# Mutating a minibinder against FliW

The target is flagellar assembly factor FliW from Thermobacillus.

Target sequence: MKMETTRFGELEIGGEDIYTFPDGIPGFEQDKRFALVGLEGLDGIACLQCVDRGELSFIVVNPFVFFPDYEFQLPDADAGRLEAEDPGDLSVWAIVTIKDRLETATANLVAPVVLNLRKKLGKQVILVASRLGTRHALFPATKGV

Starting binder sequence: RRVRLRKDSPSARAFLAFLLELLAPAGMTRREGLEILLEIARRSPRAEYQSRENGRIVFRRRR

Predicted complex (target, then binder):
Amino acid sequence: MKMETTRFGELEIGGEDIYTFPDGIPGFEQDKRFALVGLEGLDGIACLQCVDRGELSFIVVNPFVFFPDYEFQLPDADAGRLEAEDPGDLSVWAIVTIKDRLETATANLVAPVVLNLRKKLGKQVILVASRLGTRHALFPATKGV
Amino acid sequence: RRVRLRKDSPSARAFLAFLLELLAPAGMTRREGLEILLEIARRSPRAEYQSRENGRIVFRRRR
């Protein structure tokens, strides 16, 4: 399909590119279909684009590129919801937030987005027992961070 | 899979411009921003490791 988007202008999205989020994303529970959009050759950063609303998208990063000590265990309920079988079918992304200034971009490490690449399912997983936060600096400033 | 934007497309240029703005806080030059994006690209194939431990799936950084 072709669609107009705020971030990219016109995109062409095939049915095989669409992930179903049965629960949507927190705050956007009615938005259940997303595509992962990226630049050729730059696999660690992408955009999670709602395919039903061109203005709704999330910048996502591979959190393991930016946070070497990041790790988590997928909760059983979320593994079930994602229909997870083979760990190799899963992909992990962290949503990036830009506050009032672009240089203050942060990643949400307590609520990763997990995709099942085989089943074409997605879910934002909330790591309830984690001591991680929602605002981890992607680019630690030299000062004041 | 993912939608892969061709390097010479208007959509790719728009996204790249946005990423450079995101990655260049405090007045970082365009060249410095591009070098960061290249480093991210270099690291991404090695970045994550998935395994099954005690019946659960665990994600961590590949060393």
């Amino acid at each position: 399909m072709k669609m107009e988007t705020t971030r990219f202008g016109e995109l062409e999205i095939g049915g095989e590119d669409i992930y179903t989020f049965p629960d949507g994303i927190p705050g956007f529970e009615q938005d259940k279909r997303f595509a992962l959009v990226g630049l050729e050759g730059l696999d660690g950063i992408a955009c999670l684009q709602c395919v039903d609303r061109g203005e709704l998208s999330f910048i996502v990063v591979n959190p393991f590129v930016f946070f070497p000590d990041y790790e988590f265990q997928l909760p059983d309920a979320d593994a079930g919801r994602l229909e997870a079988e083979d760990p190799g079918d899963l992909s992990v992304w962290a949503i990036v937030t830009i506050k009032d200034r672009l240089e203050t971009a942060t990643a949400n490490l307590v609520a990763p987005v997990v995709l099942n690449l085989r089943k074409k399912l997605g879910k934002q997983v909330i790591l309830v027992a984690s001591r991680l936060g929602t605002r981890h600096a992607l680019f630690p400033a030299t000062k004041g961070v | 899979r993912r939608v892969r934007l061709r390097k010479d497309s208007p959509s790719a240029r728009a996204f790249l411009a946005f990423l450079l703005e995101l990655l260049a806080p405090a007045g970082m030059t365009r060249r410095e921003g591009l070098e960061i994006l290249l480093e991210i690209a270099r690291r991404s194939p090695r970045a994550e490791y998935q395994s099954r431990e005690n019946g659960r799936i665990v994600f961590r950084r590949r060393r």

Every structure and binding effect described here is computed, not measured.

## Candidate 1: A41G

Binder Ala41, in helix 2, rests against target Leu42. Removing its methyl group is expected to help, and A41G becomes the incumbent. The new glycine only grazes target Gly41 and Leu42. It may leave more room for this target loop, though the contacts do not show why it is favored.

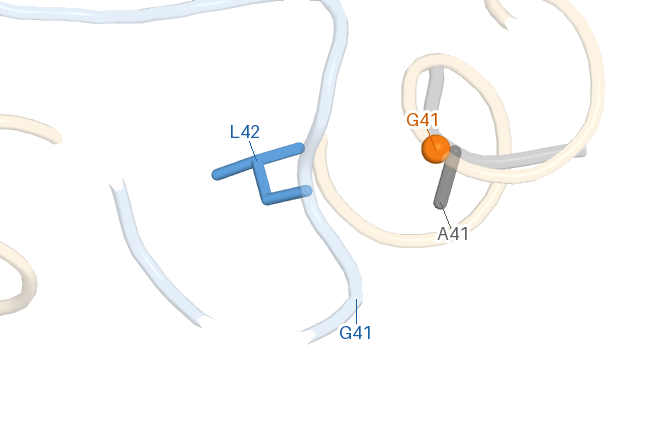
A41G beside target Gly41 and Leu42, with the old side chain in gray, the new in orange and target residues in blue. Each close-up shows one of several predicted models, with close polar atoms joined by dashes; the description keeps to bonds found in a majority of the models.

## Candidate 2: P25R

In helix 1, binder Pro25 lies against target Leu102, Glu103 and Thr104. Arginine here underperforms in silico, so the incumbent stays. Arg25 makes only glancing contact with target Ile98 and Glu103, while binder Phe15 loses its packing with target Arg7 and Ile59. Looser seating elsewhere along the helix may matter more than the local loss.

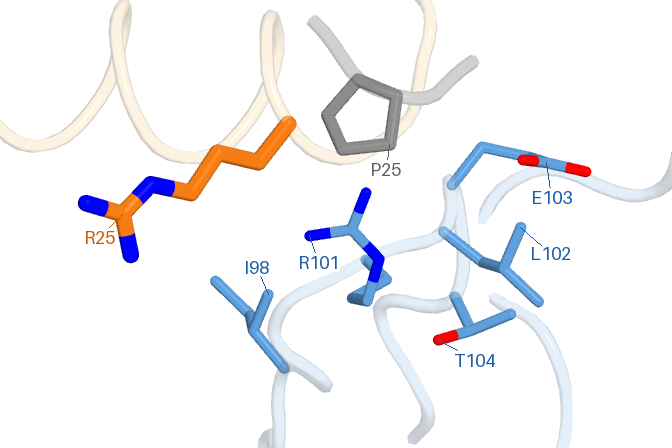
P25R with target Ile98 and the stretch from Arg101 to Thr104.

## Candidate 3: S51E and F59D

Binder Ser51, in strand 2, just brushes target Pro87. Binder Phe59, in strand 3, sits among target Phe64, Phe72, Leu74, Leu90 and Val92 and pairs its backbone with Phe72. The mutations are predicted to destabilize the complex severely and are dropped. No reliable bound structure emerges. Burying aspartate in a hydrophobic pocket is the likeliest cause, although its effect is not separated from that of S51E.

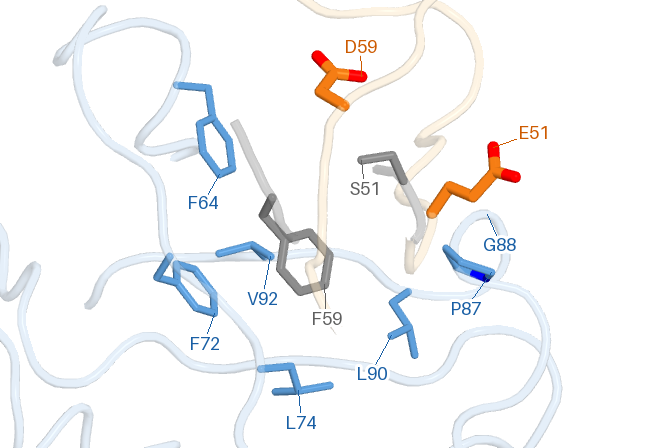
F59D and S51E laid onto the earlier design's pose, with target Phe64, Phe72, Leu74, Pro87, Leu90 and Val92.

## Candidate 4: M28L and R61L

Binder loop residue Met28 skims target Phe139 and Thr142. In strand 3, binder Arg61 hydrogen bonds to the backbone of target Phe64 and leans on that residue and Pro68. This candidate underperforms badly in silico and is discarded. Its placement on the target is too uncertain to read. Leucine cannot replace arginine's side-chain hydrogen bond, which may contribute, but either mutation could be responsible.

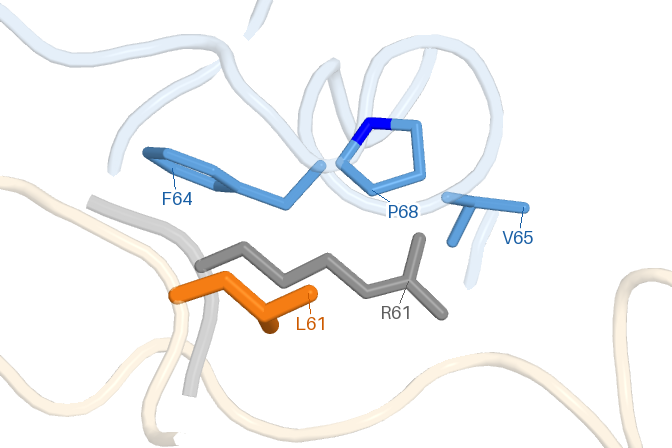
R61L near target Phe64, Val65 and Pro68.

## Candidate 5: E48M and R56K

Binder Glu48, in strand 2, contacts target Phe64 and Val92. Binder Arg56, in strand 3, forms a hydrogen bond with target Gln73 and a salt bridge with Asp76. Together the mutations are predicted to stabilize the complex, and both enter the incumbent.

Met48 meets the same hydrophobic partners as the glutamate, and Lys56 keeps the salt bridge while losing the hydrogen bond. Binder Gln50 also shifts its hydrogen bond from the backbone of target Leu90 to that of Pro87. Taking a charge off a nonpolar patch plausibly explains the gain, though neither mutation is tested alone.

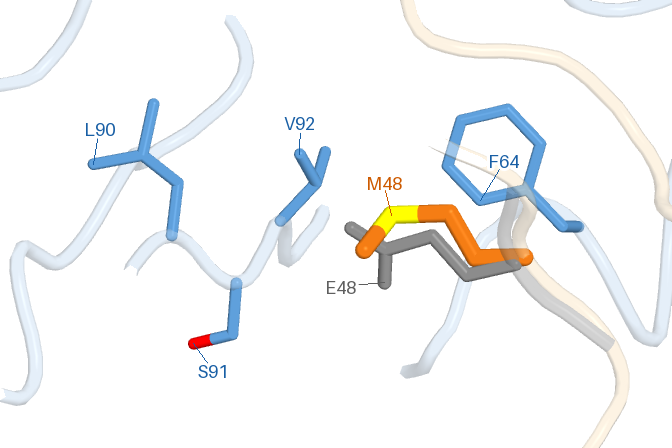
E48M with target Phe64, Leu90, Ser91 and Val92.

## Candidate 6: R1W and M48W

The binder's N-terminal Arg1 makes a backbone hydrogen bond to target Tyr19, and its Met48 covers target Phe64 and Val92. Two tryptophans are expected to hurt substantially, so neither is kept.

Trp1 retains the hydrogen bond and adds packing with target Leu36, Trp93 and Leu117. Trp48 trades target Val92 for Asn62, and binder Arg61 stops packing against target Phe64. An indole may be too bulky at position 48, but a penalty from Trp1 cannot be excluded. Added contacts alone do not guarantee a better prediction.

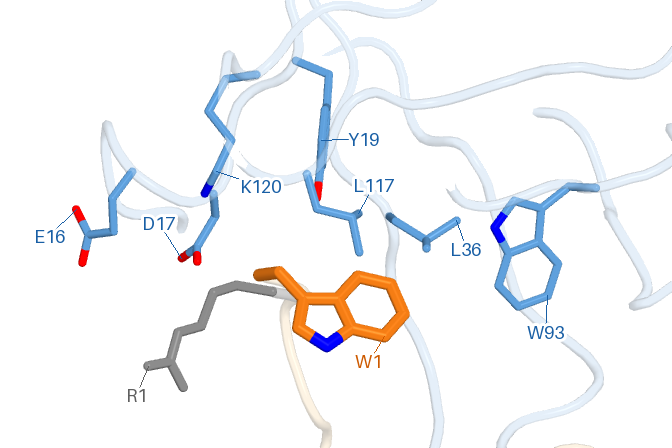
R1W among target Tyr19, Leu36, Trp93, Leu117 and Lys120.

## Candidate 7: L5Q and A47L

Binder Leu5, in strand 1, nestles against target Phe8, Val37 and Leu39 and pairs its backbone with Gly38. Binder loop residue Ala47 touches target Phe64 and Val65. The pair is predicted to destabilize the complex greatly, leaving the incumbent in place. No trustworthy binding mode is found. Glutamine may bury an unsatisfied polar group, leucine may overfill the alanine's space, or both.

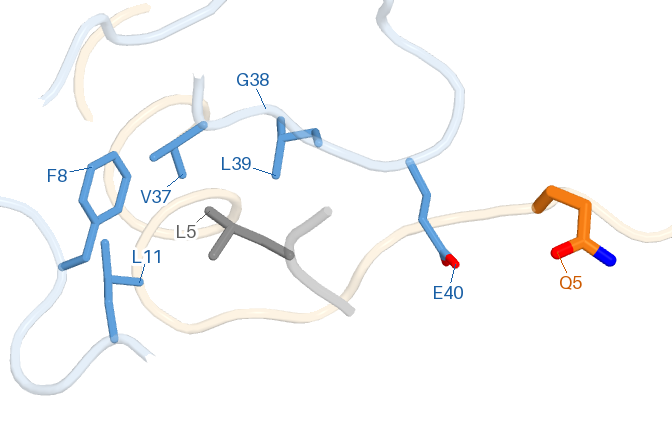
L5Q superimposed on the earlier design's pose, with target Phe8, Leu11, Val37, Gly38 and Leu39.

## Candidate 8: P45R and Q50P

Binder loop residue Pro45 hardly reaches target Asp43. Binder Gln50, in strand 2, lies on target Pro87 and Gly88 and hydrogen bonds to the Pro87 backbone. In silico the candidate underperforms, and it is set aside.

Arg45 stays at the fringe, while Pro50 retains only the packing with target Pro87. Proline removes a side-chain hydrogen bond and generally suits strands poorly, which may outweigh the new contacts between binder Leu22 and target Leu102. P45R could also contribute.

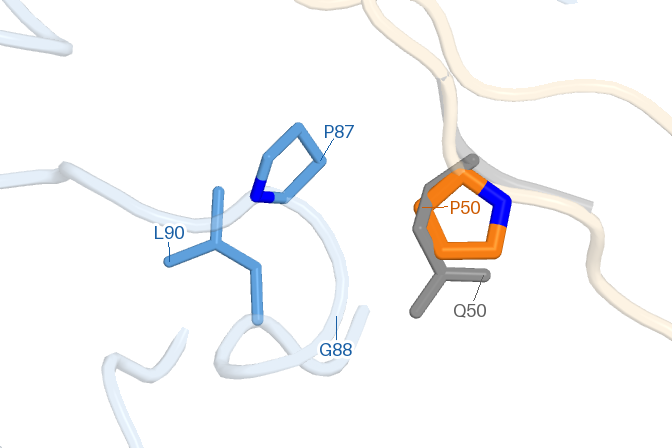
Q50P beside target Pro87, Gly88 and Leu90.

## Candidate 9: A14R and M28F

Binder Ala14, in helix 1, has marginal contact with target Arg7, and binder Met28 now rests on target Phe139. These mutations are expected to help, and both are carried forward.

Arg14 reaches the backbone of target Thr6 with a hydrogen bond and lies along Phe8. Phe28 keeps the contact with target Phe139. Either the arginine's longer reach or the aromatic pairing could supply the benefit.

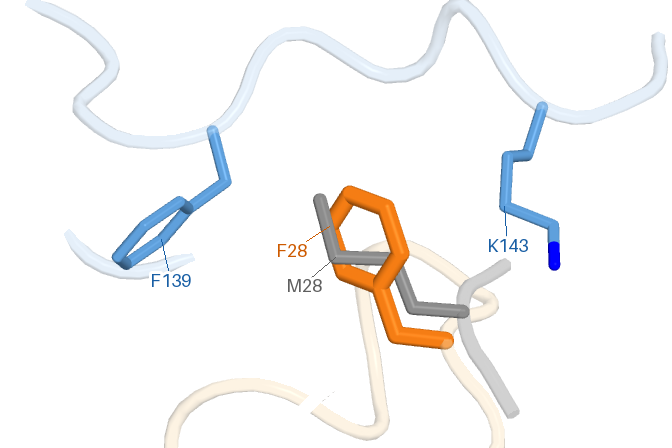
M28F with target Phe139 and Lys143.

## Candidate 10: R1N and F18E

Binder Arg1 bonds through its backbone to target Tyr19. Binder Phe18, in helix 1, contacts target Arg7, Ile59 and Ile98. The candidate outperforms the incumbent in silico and replaces it.

Asn1 keeps the backbone bond, touches target Leu117 and hydrogen bonds to Lys120. Glu18 still lies against target Arg7 and Ile59 and adds a salt bridge to Arg7. Meanwhile, binder Ile40 takes over from Phe28 in packing against target Phe139. Both new residues complement basic target side chains, so either or both may account for the gain.

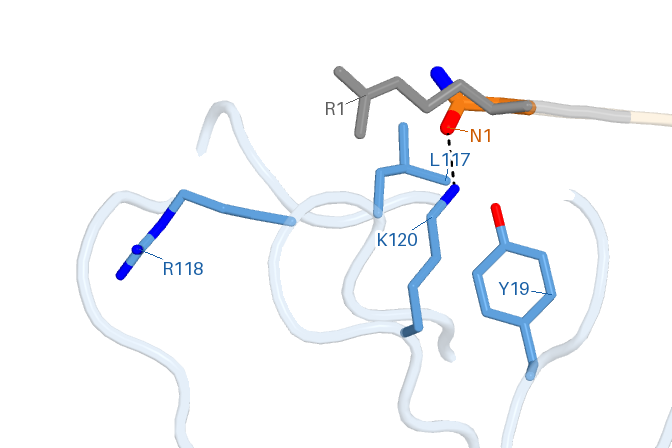
R1N near target Tyr19, Leu117, Arg118 and Lys120.

## Candidate 11: E18I and F28W

Binder Glu18 holds the salt bridge to target Arg7 and touches Ile59, whereas binder Phe28 only skirts target Phe139 and Thr142. Replacing them is expected to hurt, and the incumbent stands.

Ile18 contacts target Arg7 without pairing with its charge. Trp28 lies on target Lys143, and binder Ala26 and Ile40 both lose target Phe139. The missing salt bridge and the disturbed packing are each plausible causes.

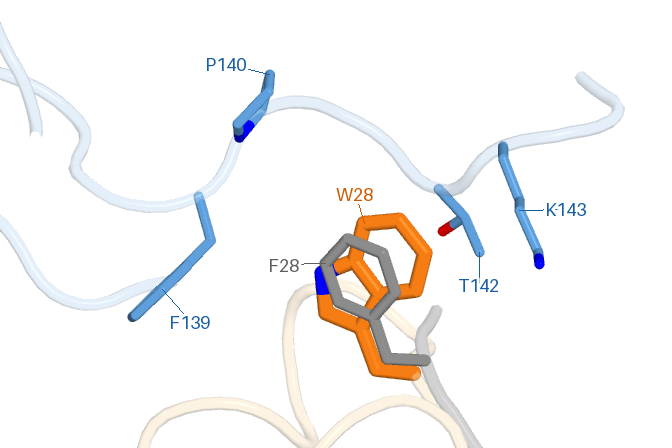
F28W with target Phe139, Pro140, Thr142 and Lys143.

## Candidate 12: S11A and L22M

In helix 1, binder Ser11 touches target Phe8 and hydrogen bonds to its backbone, while binder Leu22 meets target Ile98. Predicted stability is essentially unchanged, and the mutations are not adopted. Ala11 keeps the packing but loses the bond, and Met22 extends to target Ala105 and Phe139. The effects may cancel, or both may be small.

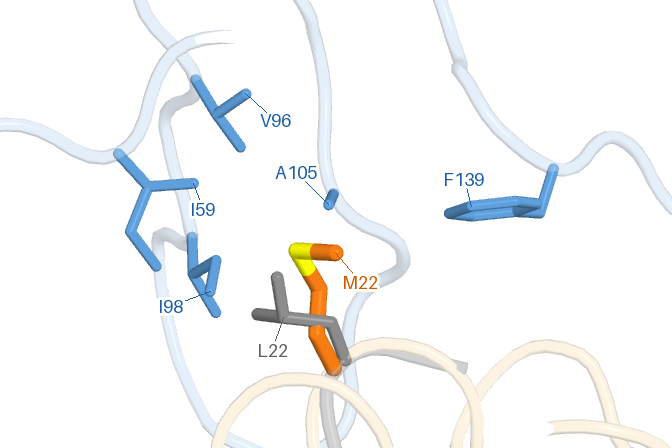
L22M among target Ile59, Val96, Ile98, Ala105 and Phe139.

## Candidate 13: P25R

Binder Pro25 still lies along target Leu102, Glu103 and Thr104. On the present incumbent, arginine is expected neither to help nor to hurt, so proline stays. Arg25 gives up that packing and approaches the like charge of target Arg101, so its contacts do not explain the tie. Unlike in candidate 2, binder Phe15 gains contact with target Ile59, suggesting that the cost depends on how the rest of the helix sits.

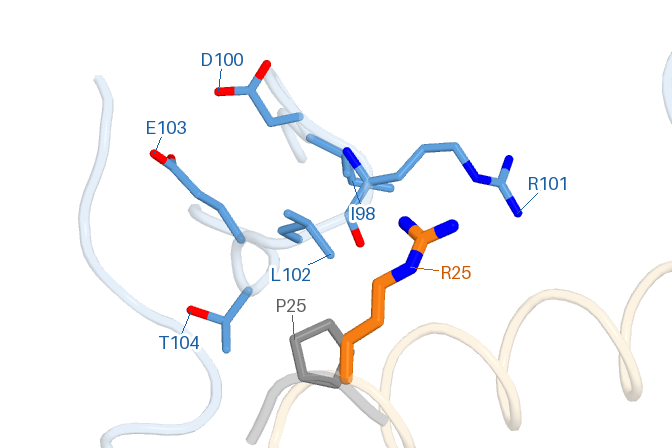
P25R beside target Ile98 and the stretch from Asp100 to Thr104.

## Candidate 14: F15I and K56Q

Binder Phe15, in helix 1, fills a site lined by target Arg7, Phe8, Leu39, Ala46 and Cys47. Binder Lys56 touches target Gln73 and pairs with the charge of Asp76. The mutations are predicted to destabilize the complex sharply and are rejected.

Ile15 reaches only target Phe8, and Gln56 only target Gln73. An underfilled pocket and a lost salt bridge are both likely costs, in unknown proportion.

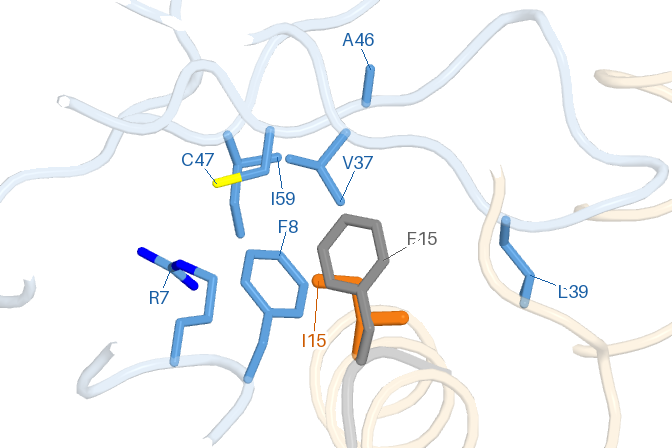
F15I with target Arg7, Phe8, Leu39, Ala46 and Cys47.

## Candidate 15: R43Y and R61N

Binder Arg43, in helix 2, lightly brushes target Val65. Binder Arg61 lies across target Phe64 and Pro68 and bonds to the Phe64 backbone. This pair underperforms by a wide margin in silico and is not retained.

Tyr43 settles against target Val65. Asn61 preserves the hydrogen bond and the contact with target Pro68 but no longer covers Phe64. Arginine's long side chain may therefore matter beyond its hydrogen bond, although the tyrosine could share the blame.

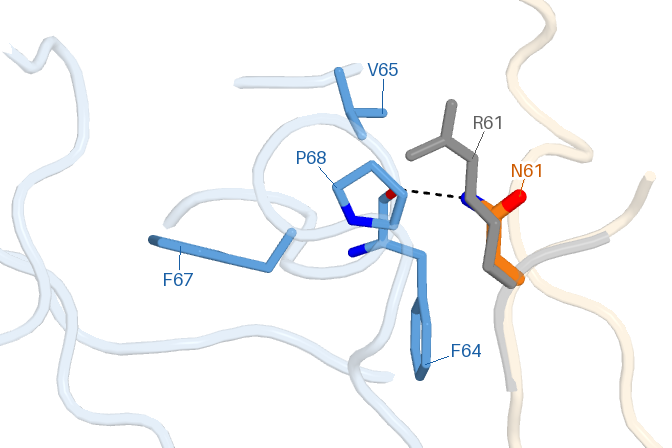
R61N near target Phe64, Val65, Phe67 and Pro68.

## Candidate 16: V3I and R43I

Binder Val3, in strand 1, contacts target Ile13, Asp17 and Val37 and pairs its backbone with Leu36 and Gly38. Binder Arg43 is at the edge of target Val65. The candidate performs about as well as the incumbent in silico and does not displace it.

Ile3 reproduces the valine's contacts, Ile43 packs against target Val65, and binder Asn1 loses its bond to target Lys120. Both positions appear to tolerate isoleucine, perhaps because the strand pairing and main hydrophobic contacts survive.

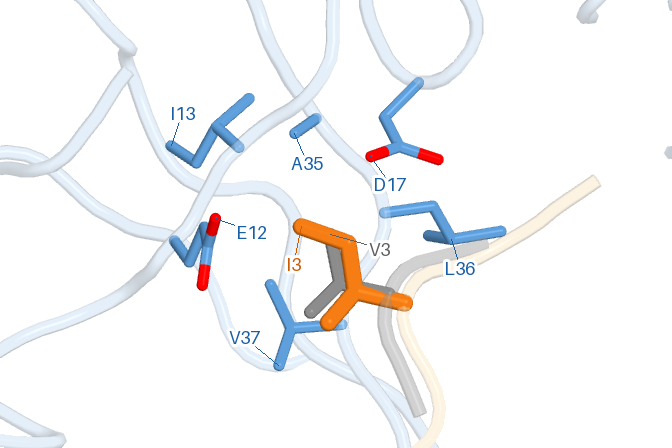
V3I with target Ile13, Asp17, Leu36 and Val37.

## The resulting design

The best design overall is candidate 10, carrying R1N, A14R, F18E, M28F, A41G, E48M and R56K. It far outperforms the starting binder in silico, and its interface is predicted with confidence.

Final binder sequence: NRVRLRKDSPSARRFLAELLELLAPAGFTRREGLEILLEIGRRSPRAMYQSRENGKIVFRRRR

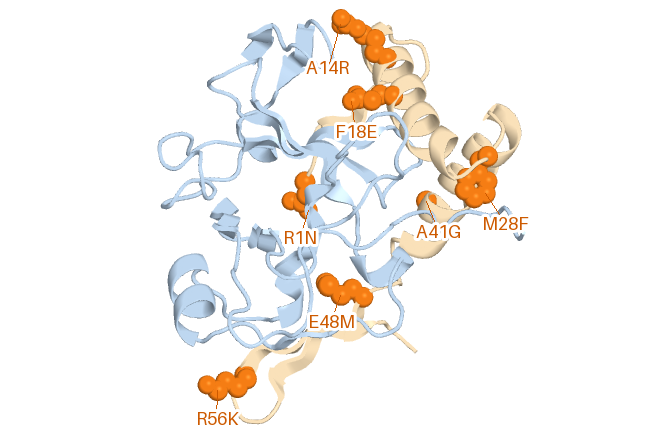
The final complex, with the target in pale blue, the binder in pale orange and side chains that differ from the start as orange spheres.

## What FliW wants from a binder

The predictions favor two hydrophobic anchors, each supported by backbone pairing. In one, binder Leu5 and the aromatic Phe15 engage target Phe8 and Leu39, while strand 1 pairs with target Leu36 and Gly38. In the other, binder Phe59 and a flexible, nonpolar Met48 cover target Phe64 and Val92, backed by the long Arg61, while strand 3 pairs with target Phe72 and Leu74.

Around these anchors, the favored designs offer complementary polar groups: an acid at binder position 18 for target Arg7, a base at 56 for target Asp76, and asparagine at 1 near target Lys120. Glycine is preferred to alanine at binder position 41, the only gain traced to a single mutation.

The predictions disfavor candidates that put polar or charged residues at binder positions 5 or 59, shorten 15 or 61, add bulk at 47 or 48, or place proline at 50. Each of these warnings is inferred from a pair of mutations.